# A minibinder interface on the FdxN element excision controlling factor protein

The target is the bacterial FdxN element excision controlling factor protein. Its binding site is a mostly helical surface where nonpolar side chains lie between charged ones.

Target sequence: MEKLAEYRRIIQAVLIPYTEIPYSHGDLICKPIFDESRDSYLLMTLGWDRKTRVHGCLVHLDIINGKIWVQRDETEDGVTHELVAAGVPKQDIVLAFHPIDVRSHTGYAIA

Starting binder, 74 residues: MKLEDLSPEARKDLLEVKEAFMELAKKKGVKEPNSPDGFAAIFKDILPKLDKFMEKNGIDFVDAAGLLMKLLNQ

Predicted structure:
């Protein structure tokens, strides 16, 4: 399997379980928006908490130049360690939600 | 896609994938295989069986993985 195709499968495997988590209260869903043509992978939280509209990006991952860019991650424990556990080298992961000067201290790729 | 959208044959095939998935979880010592961490830990090993299910039944990866997760959550 080519590296790019492998990373697409890993990203989807890491994100799909979040879409199937049962919600015990509220009228909420976690909607996947996966675009392989642009290599952008989002999880959106949608719905209603009583009278309050809930609409937000939970996770946003891109594949850019053969690396996985974590643009946003609001999951409790973070998806980055799940990517590593699934076999993505740390040097192929960019914590894009950090400023560049912070990235140099994380052990992940700067770009 | 919902579990009730599956033909009886496709549902039988998916149950076989689930059984293989649970066996792999036991072998790897994964205690919560339906959690995101647990699923990610087993993913590589189940992929050949999931791919066969997908090809036979004409179901894409996102739908197949989601159906497997639905079955694991029952």

The site runs from target Arg9 past Ala13, Ile16 and Pro17 to Glu20, with Glu82 on another helix. The binder covers it with its second and third helices. All structures and binding effects here come from computation rather than measurement, so they may be mistaken. Each mutant is made from, and compared with, the working design, meaning the best binder up to that point.

## Helix 2 near target Arg9

Asp51Thr sharply decreases predicted affinity. In the starting binder, Asp51 forms a salt bridge with target Arg9, while the mutant has no reliably modelled binding position. Threonine carries no charge, so loss of the ion pair is a likely cause.

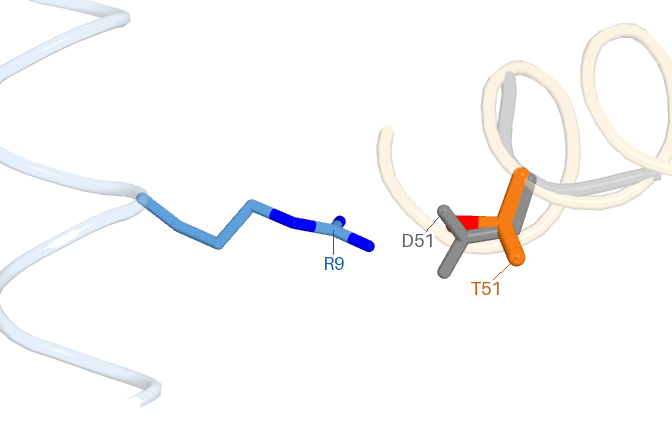
Asp51Thr overlaid on the earlier pose near target Arg9, with the old side chain gray, the new one orange and the target blue. Throughout, dashed lines are the polar contacts of just the one model drawn; the discussion ignores those that don't recur across predictions.

Leu47Phe is computed to be unfavorable. Binder Leu47 only grazes target Met1 and Arg9, and with phenylalanine there the model cannot settle on a complex. A large, rigid ring may be hard to accommodate at this edge of the interface.

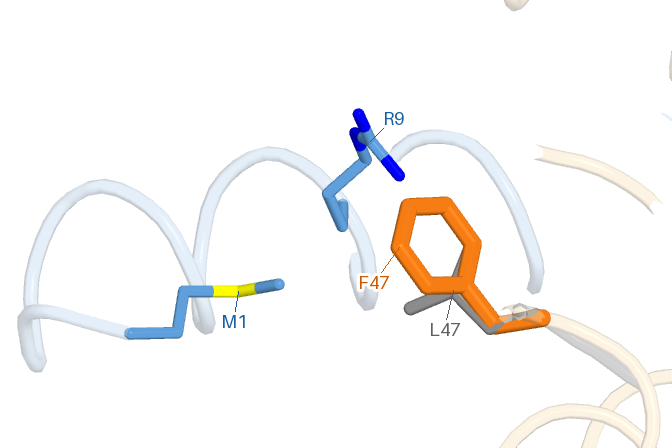
Leu47Phe overlaid on the earlier pose, with target Met1 and Arg9.

## Nonpolar packing along the target helix

Val62Leu is much less likely to bind, by the model. Val62, on binder helix 3, nestles against target Gln12, Ile16 and Phe34, whereas the mutant cannot be placed with confidence. Leucine is also nonpolar but reaches farther, which suggests a space sized for a short, branched side chain.

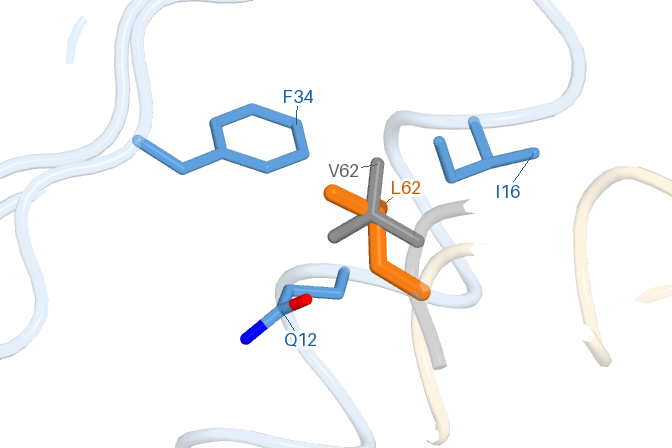
Val62Leu with target Gln12, Ile16 and Phe34.

With Phe61Trp, predicted affinity falls steeply. Phe61, also on helix 3, lies across target Arg9, Gln12 and Ala13. No dependable complex emerges with tryptophan, perhaps because its double ring is too broad for that surface.

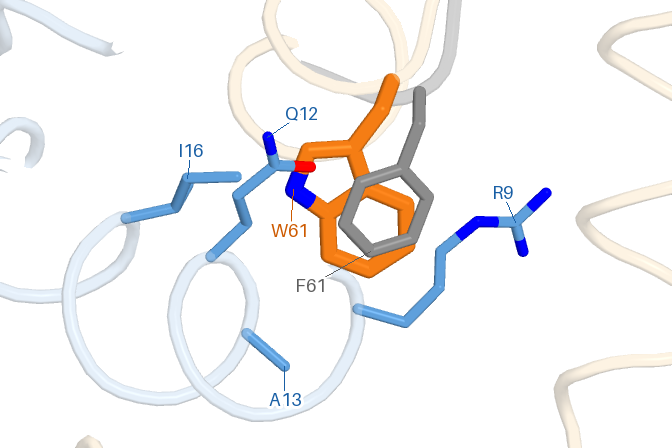
Phe61Trp overlaid on the earlier pose, with target Arg9, Gln12, Ala13 and Ile16.

Phe43Leu is computed to be strongly unfavorable. From binder helix 2, Phe43 rests on target Arg9, Ile10 and Ala13, but the mutant's placement is uncertain. Leucine preserves the nonpolar character, so the missing feature may be the ring's reach or its flat face.

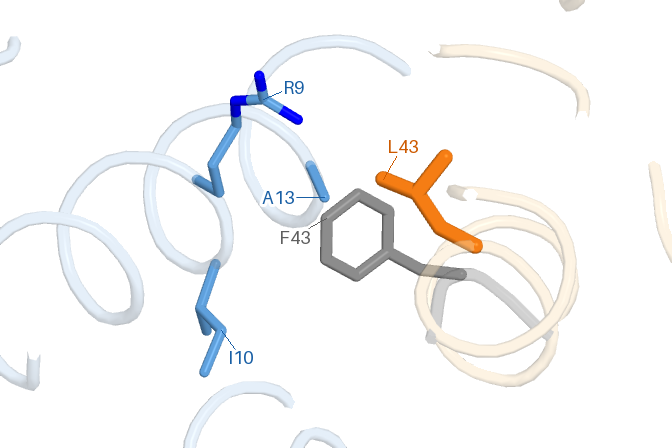
Phe43Leu overlaid on the earlier pose, with target Arg9, Ile10 and Ala13.

## The side chains surrounding target Arg9

Leu47Val increases predicted affinity, and this mutant becomes the working design. Where leucine brushes target Met1 and Arg9, valine brushes only Arg9, and binder Phe43 loses its contact with target Ile10. These contacts do not explain the gain, although the result with phenylalanine also suggests that less bulk suits position 47.

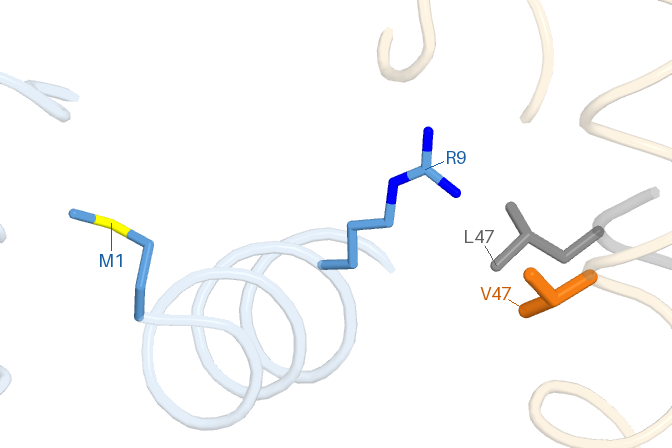
Leu47Val with target Met1 and Arg9.

Phe43Trp makes binding far less likely in the model. Binder Phe43 now rests on target Ala13, and enlarging it leaves no convincing bound arrangement. Since leucine also fares badly, the position appears to select for shape as well as hydrophobicity.

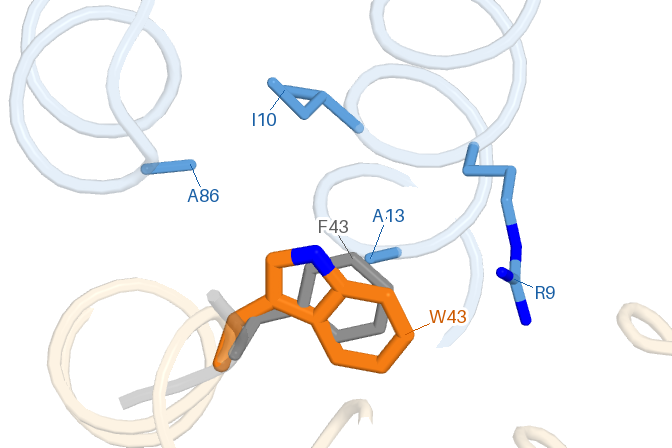
Phe43Trp with target Arg9, Ile10, Ala13 and Ala86.

Phe61Leu brings a large decrease in predicted affinity. In the working design, the ring lies against target Arg9 and Gln12, while the leucine mutant lacks a well-defined position on the target. A flat ring probably covers those long side chains better than a smaller, branched group can.

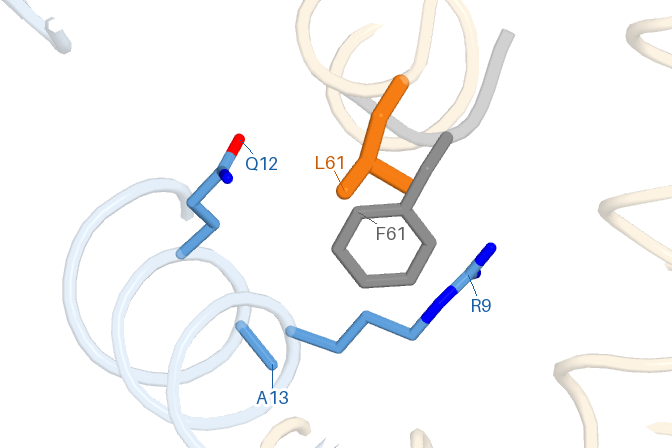
Phe61Leu with target Arg9, Gln12 and Ala13.

Asp51Glu is computed to be highly unfavorable. Glutamate keeps the charge that pairs binder Asp51 with target Arg9, yet the model finds no trustworthy complex. Charge alone seems insufficient, and the extra methylene may put the carboxylate in the wrong place.

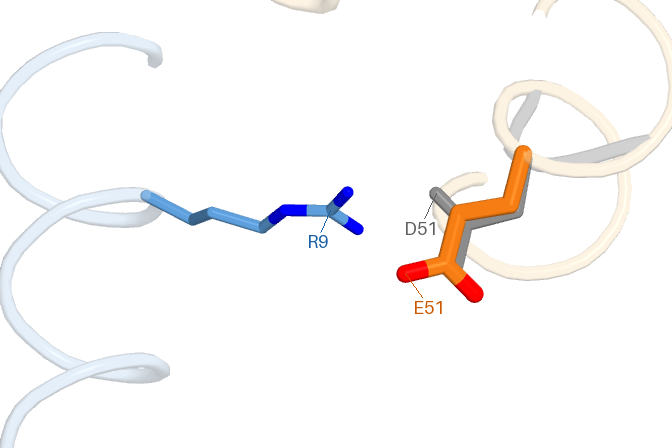
Asp51Glu overlaid on the earlier pose, with target Arg9.

With Phe43Tyr, predicted affinity increases greatly, and the mutation joins Leu47Val in the working design. Phenylalanine contacts target Ala13, whereas tyrosine contacts both Arg9 and Ala13. Neighboring binder Lys44 also comes to rest against target Ala86. Tyrosine keeps the ring shape that leucine and tryptophan lack, and its hydroxyl may suit a partly exposed location, though no hydrogen bond to the target is modelled for it.

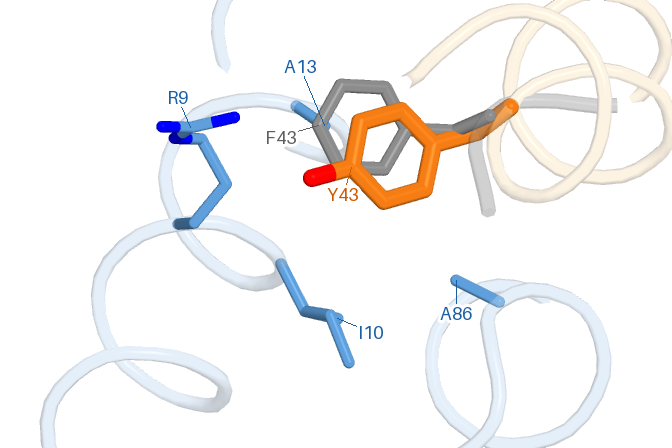
Phe43Tyr with target Arg9, Ile10, Ala13 and Ala86.

## The two ends of helix 3

Lys70Gly lowers predicted affinity. Binder Lys70 lies along target Glu20 and forms a salt bridge with it, while glycine scarcely reaches that residue. Losing both the packing and the ion pair probably accounts for the decrease, and glycine also tends to loosen helices.

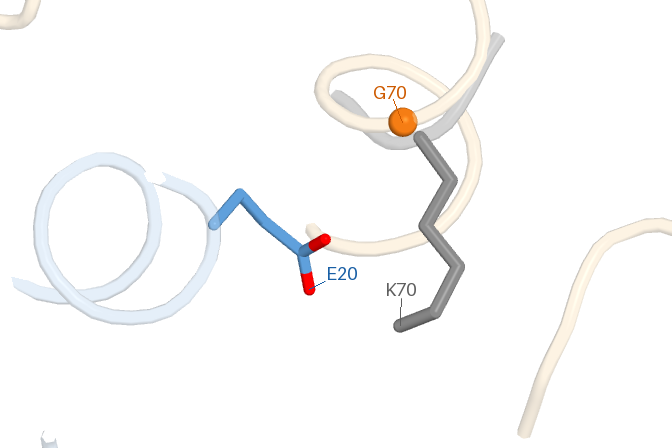
Lys70Gly with target Glu20.

Phe61Trp, now made alongside Val47 and Tyr43, is again computed to be strongly unfavorable. This time a complex is modelled: tryptophan still contacts target Arg9 and Gln12 and adds a hydrogen bond to the Arg9 backbone, but it loses phenylalanine's contact with Ala13. The new bond apparently cannot make up for a poorer fit.

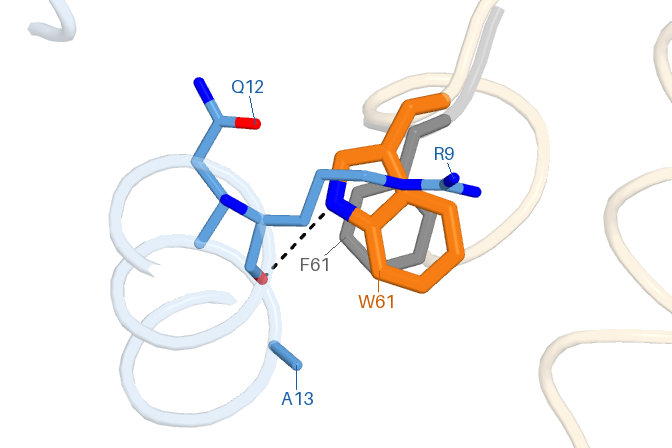
Phe61Trp with target Arg9, Gln12 and Ala13.

## The start of helix 2

Asp37Pro is more likely to bind, by the model, and is carried into the working design. Binder Asp37 hydrogen-bonds to target His81 and touches Glu82, but its negative charge sits close to those of target Asp77 and Glu82. Proline keeps the Glu82 contact while giving up both the bond and the charge. Relief of repulsion is a plausible explanation, and proline's rigid backbone is often well tolerated in the first turn of a helix.

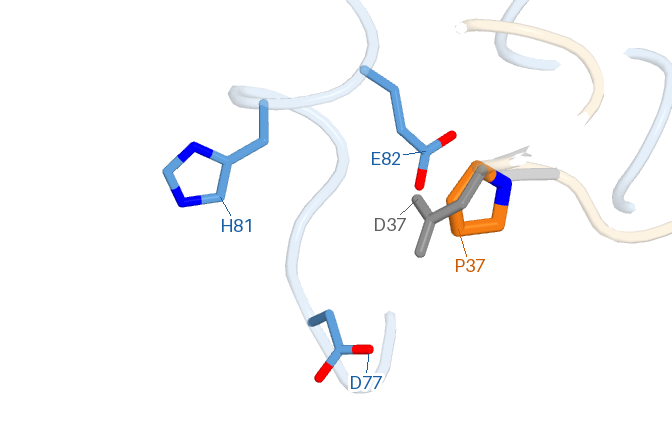
Asp37Pro with target Asp77, His81 and Glu82.

For Phe39Tyr, predicted affinity decreases. Either ring sits on target Ala13 and Pro17, so the contacts leave the difference unexplained. One possibility is that a hydroxyl is costly to bury against this nonpolar patch. The substitution favored at binder position 43 does not transfer to a site one helical turn away.

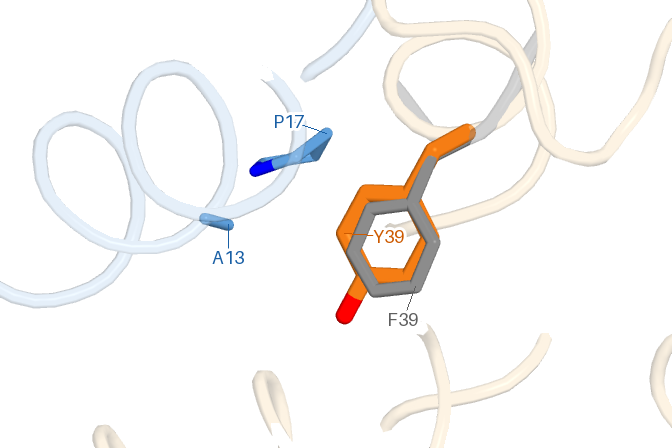
Phe39Tyr with target Ala13 and Pro17.

## Charge and packing at target Arg9

Asp51Met is computed to be very unfavorable. Methionine cannot reproduce the salt bridge from binder Asp51 to target Arg9, and the mutant's binding mode is unresolved. Taken with threonine and glutamate, this suggests that the position needs both a negative charge and aspartate's short reach.

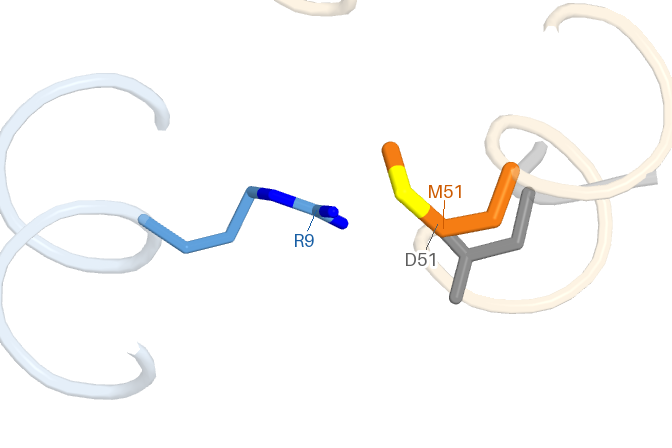
Asp51Met overlaid on the earlier pose, with target Arg9.

Phe61Glu causes a steep drop in predicted affinity. Glutamate forms a salt bridge with target Arg9 and still touches Gln12, but it loses the ring's packing against Arg9 and Ala13 and approaches the like charge of target Glu36. Binder Val62 also comes away from target Gln12 and Ile16, and binder Ala40 shifts from target Glu82 to Val14. An added ion pair seems a poor trade for this much disturbed packing.

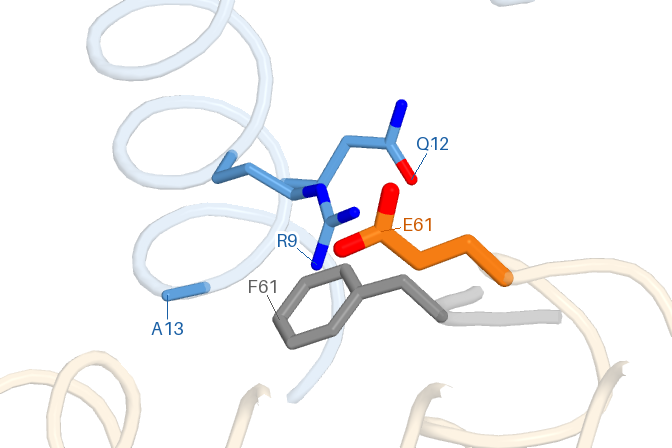
Phe61Glu with target Arg9, Gln12 and Ala13.

Phe61Arg leaves the binder far less likely to bind in the model. The ring that covers target Arg9, Gln12 and Ala13 is gone, and no credible complex is found. Repulsion from Arg9 may contribute, but neutral and acidic replacements also fare badly, which points to phenylalanine's fit as the common factor.

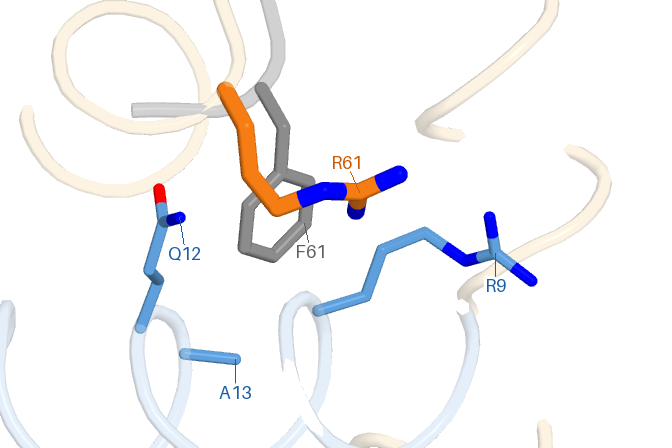
Phe61Arg with target Arg9, Gln12 and Ala13.

## The whole interface

The best design in the series is Asp37Pro/Phe43Tyr/Leu47Val. Its predicted affinity is far higher than that of the starting binder, and its interface is modelled with confidence.

Final sequence: MKLEDLSPEARKDLLEVKEAFMELAKKKGVKEPNSPPGFAAIYKDIVPKLDKFMEKNGIDFVDAAGLLMKLLNQ

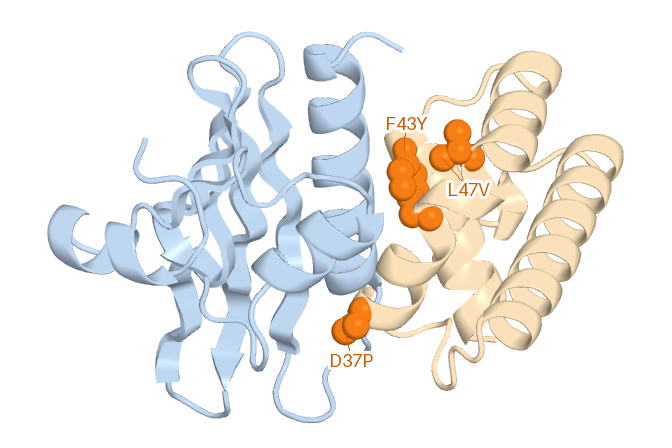
The final complex, with the target pale blue, the binder pale orange and the Asp37Pro/Phe43Tyr/Leu47Val side chains as orange spheres.

The predictions favor a binder that surrounds target Ala13 with six-membered aromatic rings: phenylalanine at 39 and 61, and tyrosine at 43. Beside them, a compact valine at binder position 62 fits against target Gln12, Ile16 and Phe34. Salt bridges flank this core, from binder Asp51 to target Arg9 and from binder Lys70 to target Glu20. At the margins, the model prefers a small valine at 47 and an uncharged proline at 37, next to target Glu82.

Other modelled contacts are untested by mutation. On helix 2, binder Pro36 meets target Pro17, Tyr18 and Ile21, binder Ala40 meets target Glu82, and binder Lys44 meets target Ala86 and Gly87. On helix 3, binder Ala65 and Met69 between them cover target Ile16, Pro17 and Glu20, while binder Asn73 hydrogen-bonds to the Glu20 backbone.

The predictions argue against leucine or tryptophan at binder positions 43 and 61, either charge at 61, a hydroxyl at 39, and extra bulk at 47 or 62. They also disfavor aspartate at 37, glycine at 70, and lengthening or neutralizing Asp51. Around target Arg9 and Ala13, they favor a close match in size and shape over an extra polar bond gained at the expense of packing.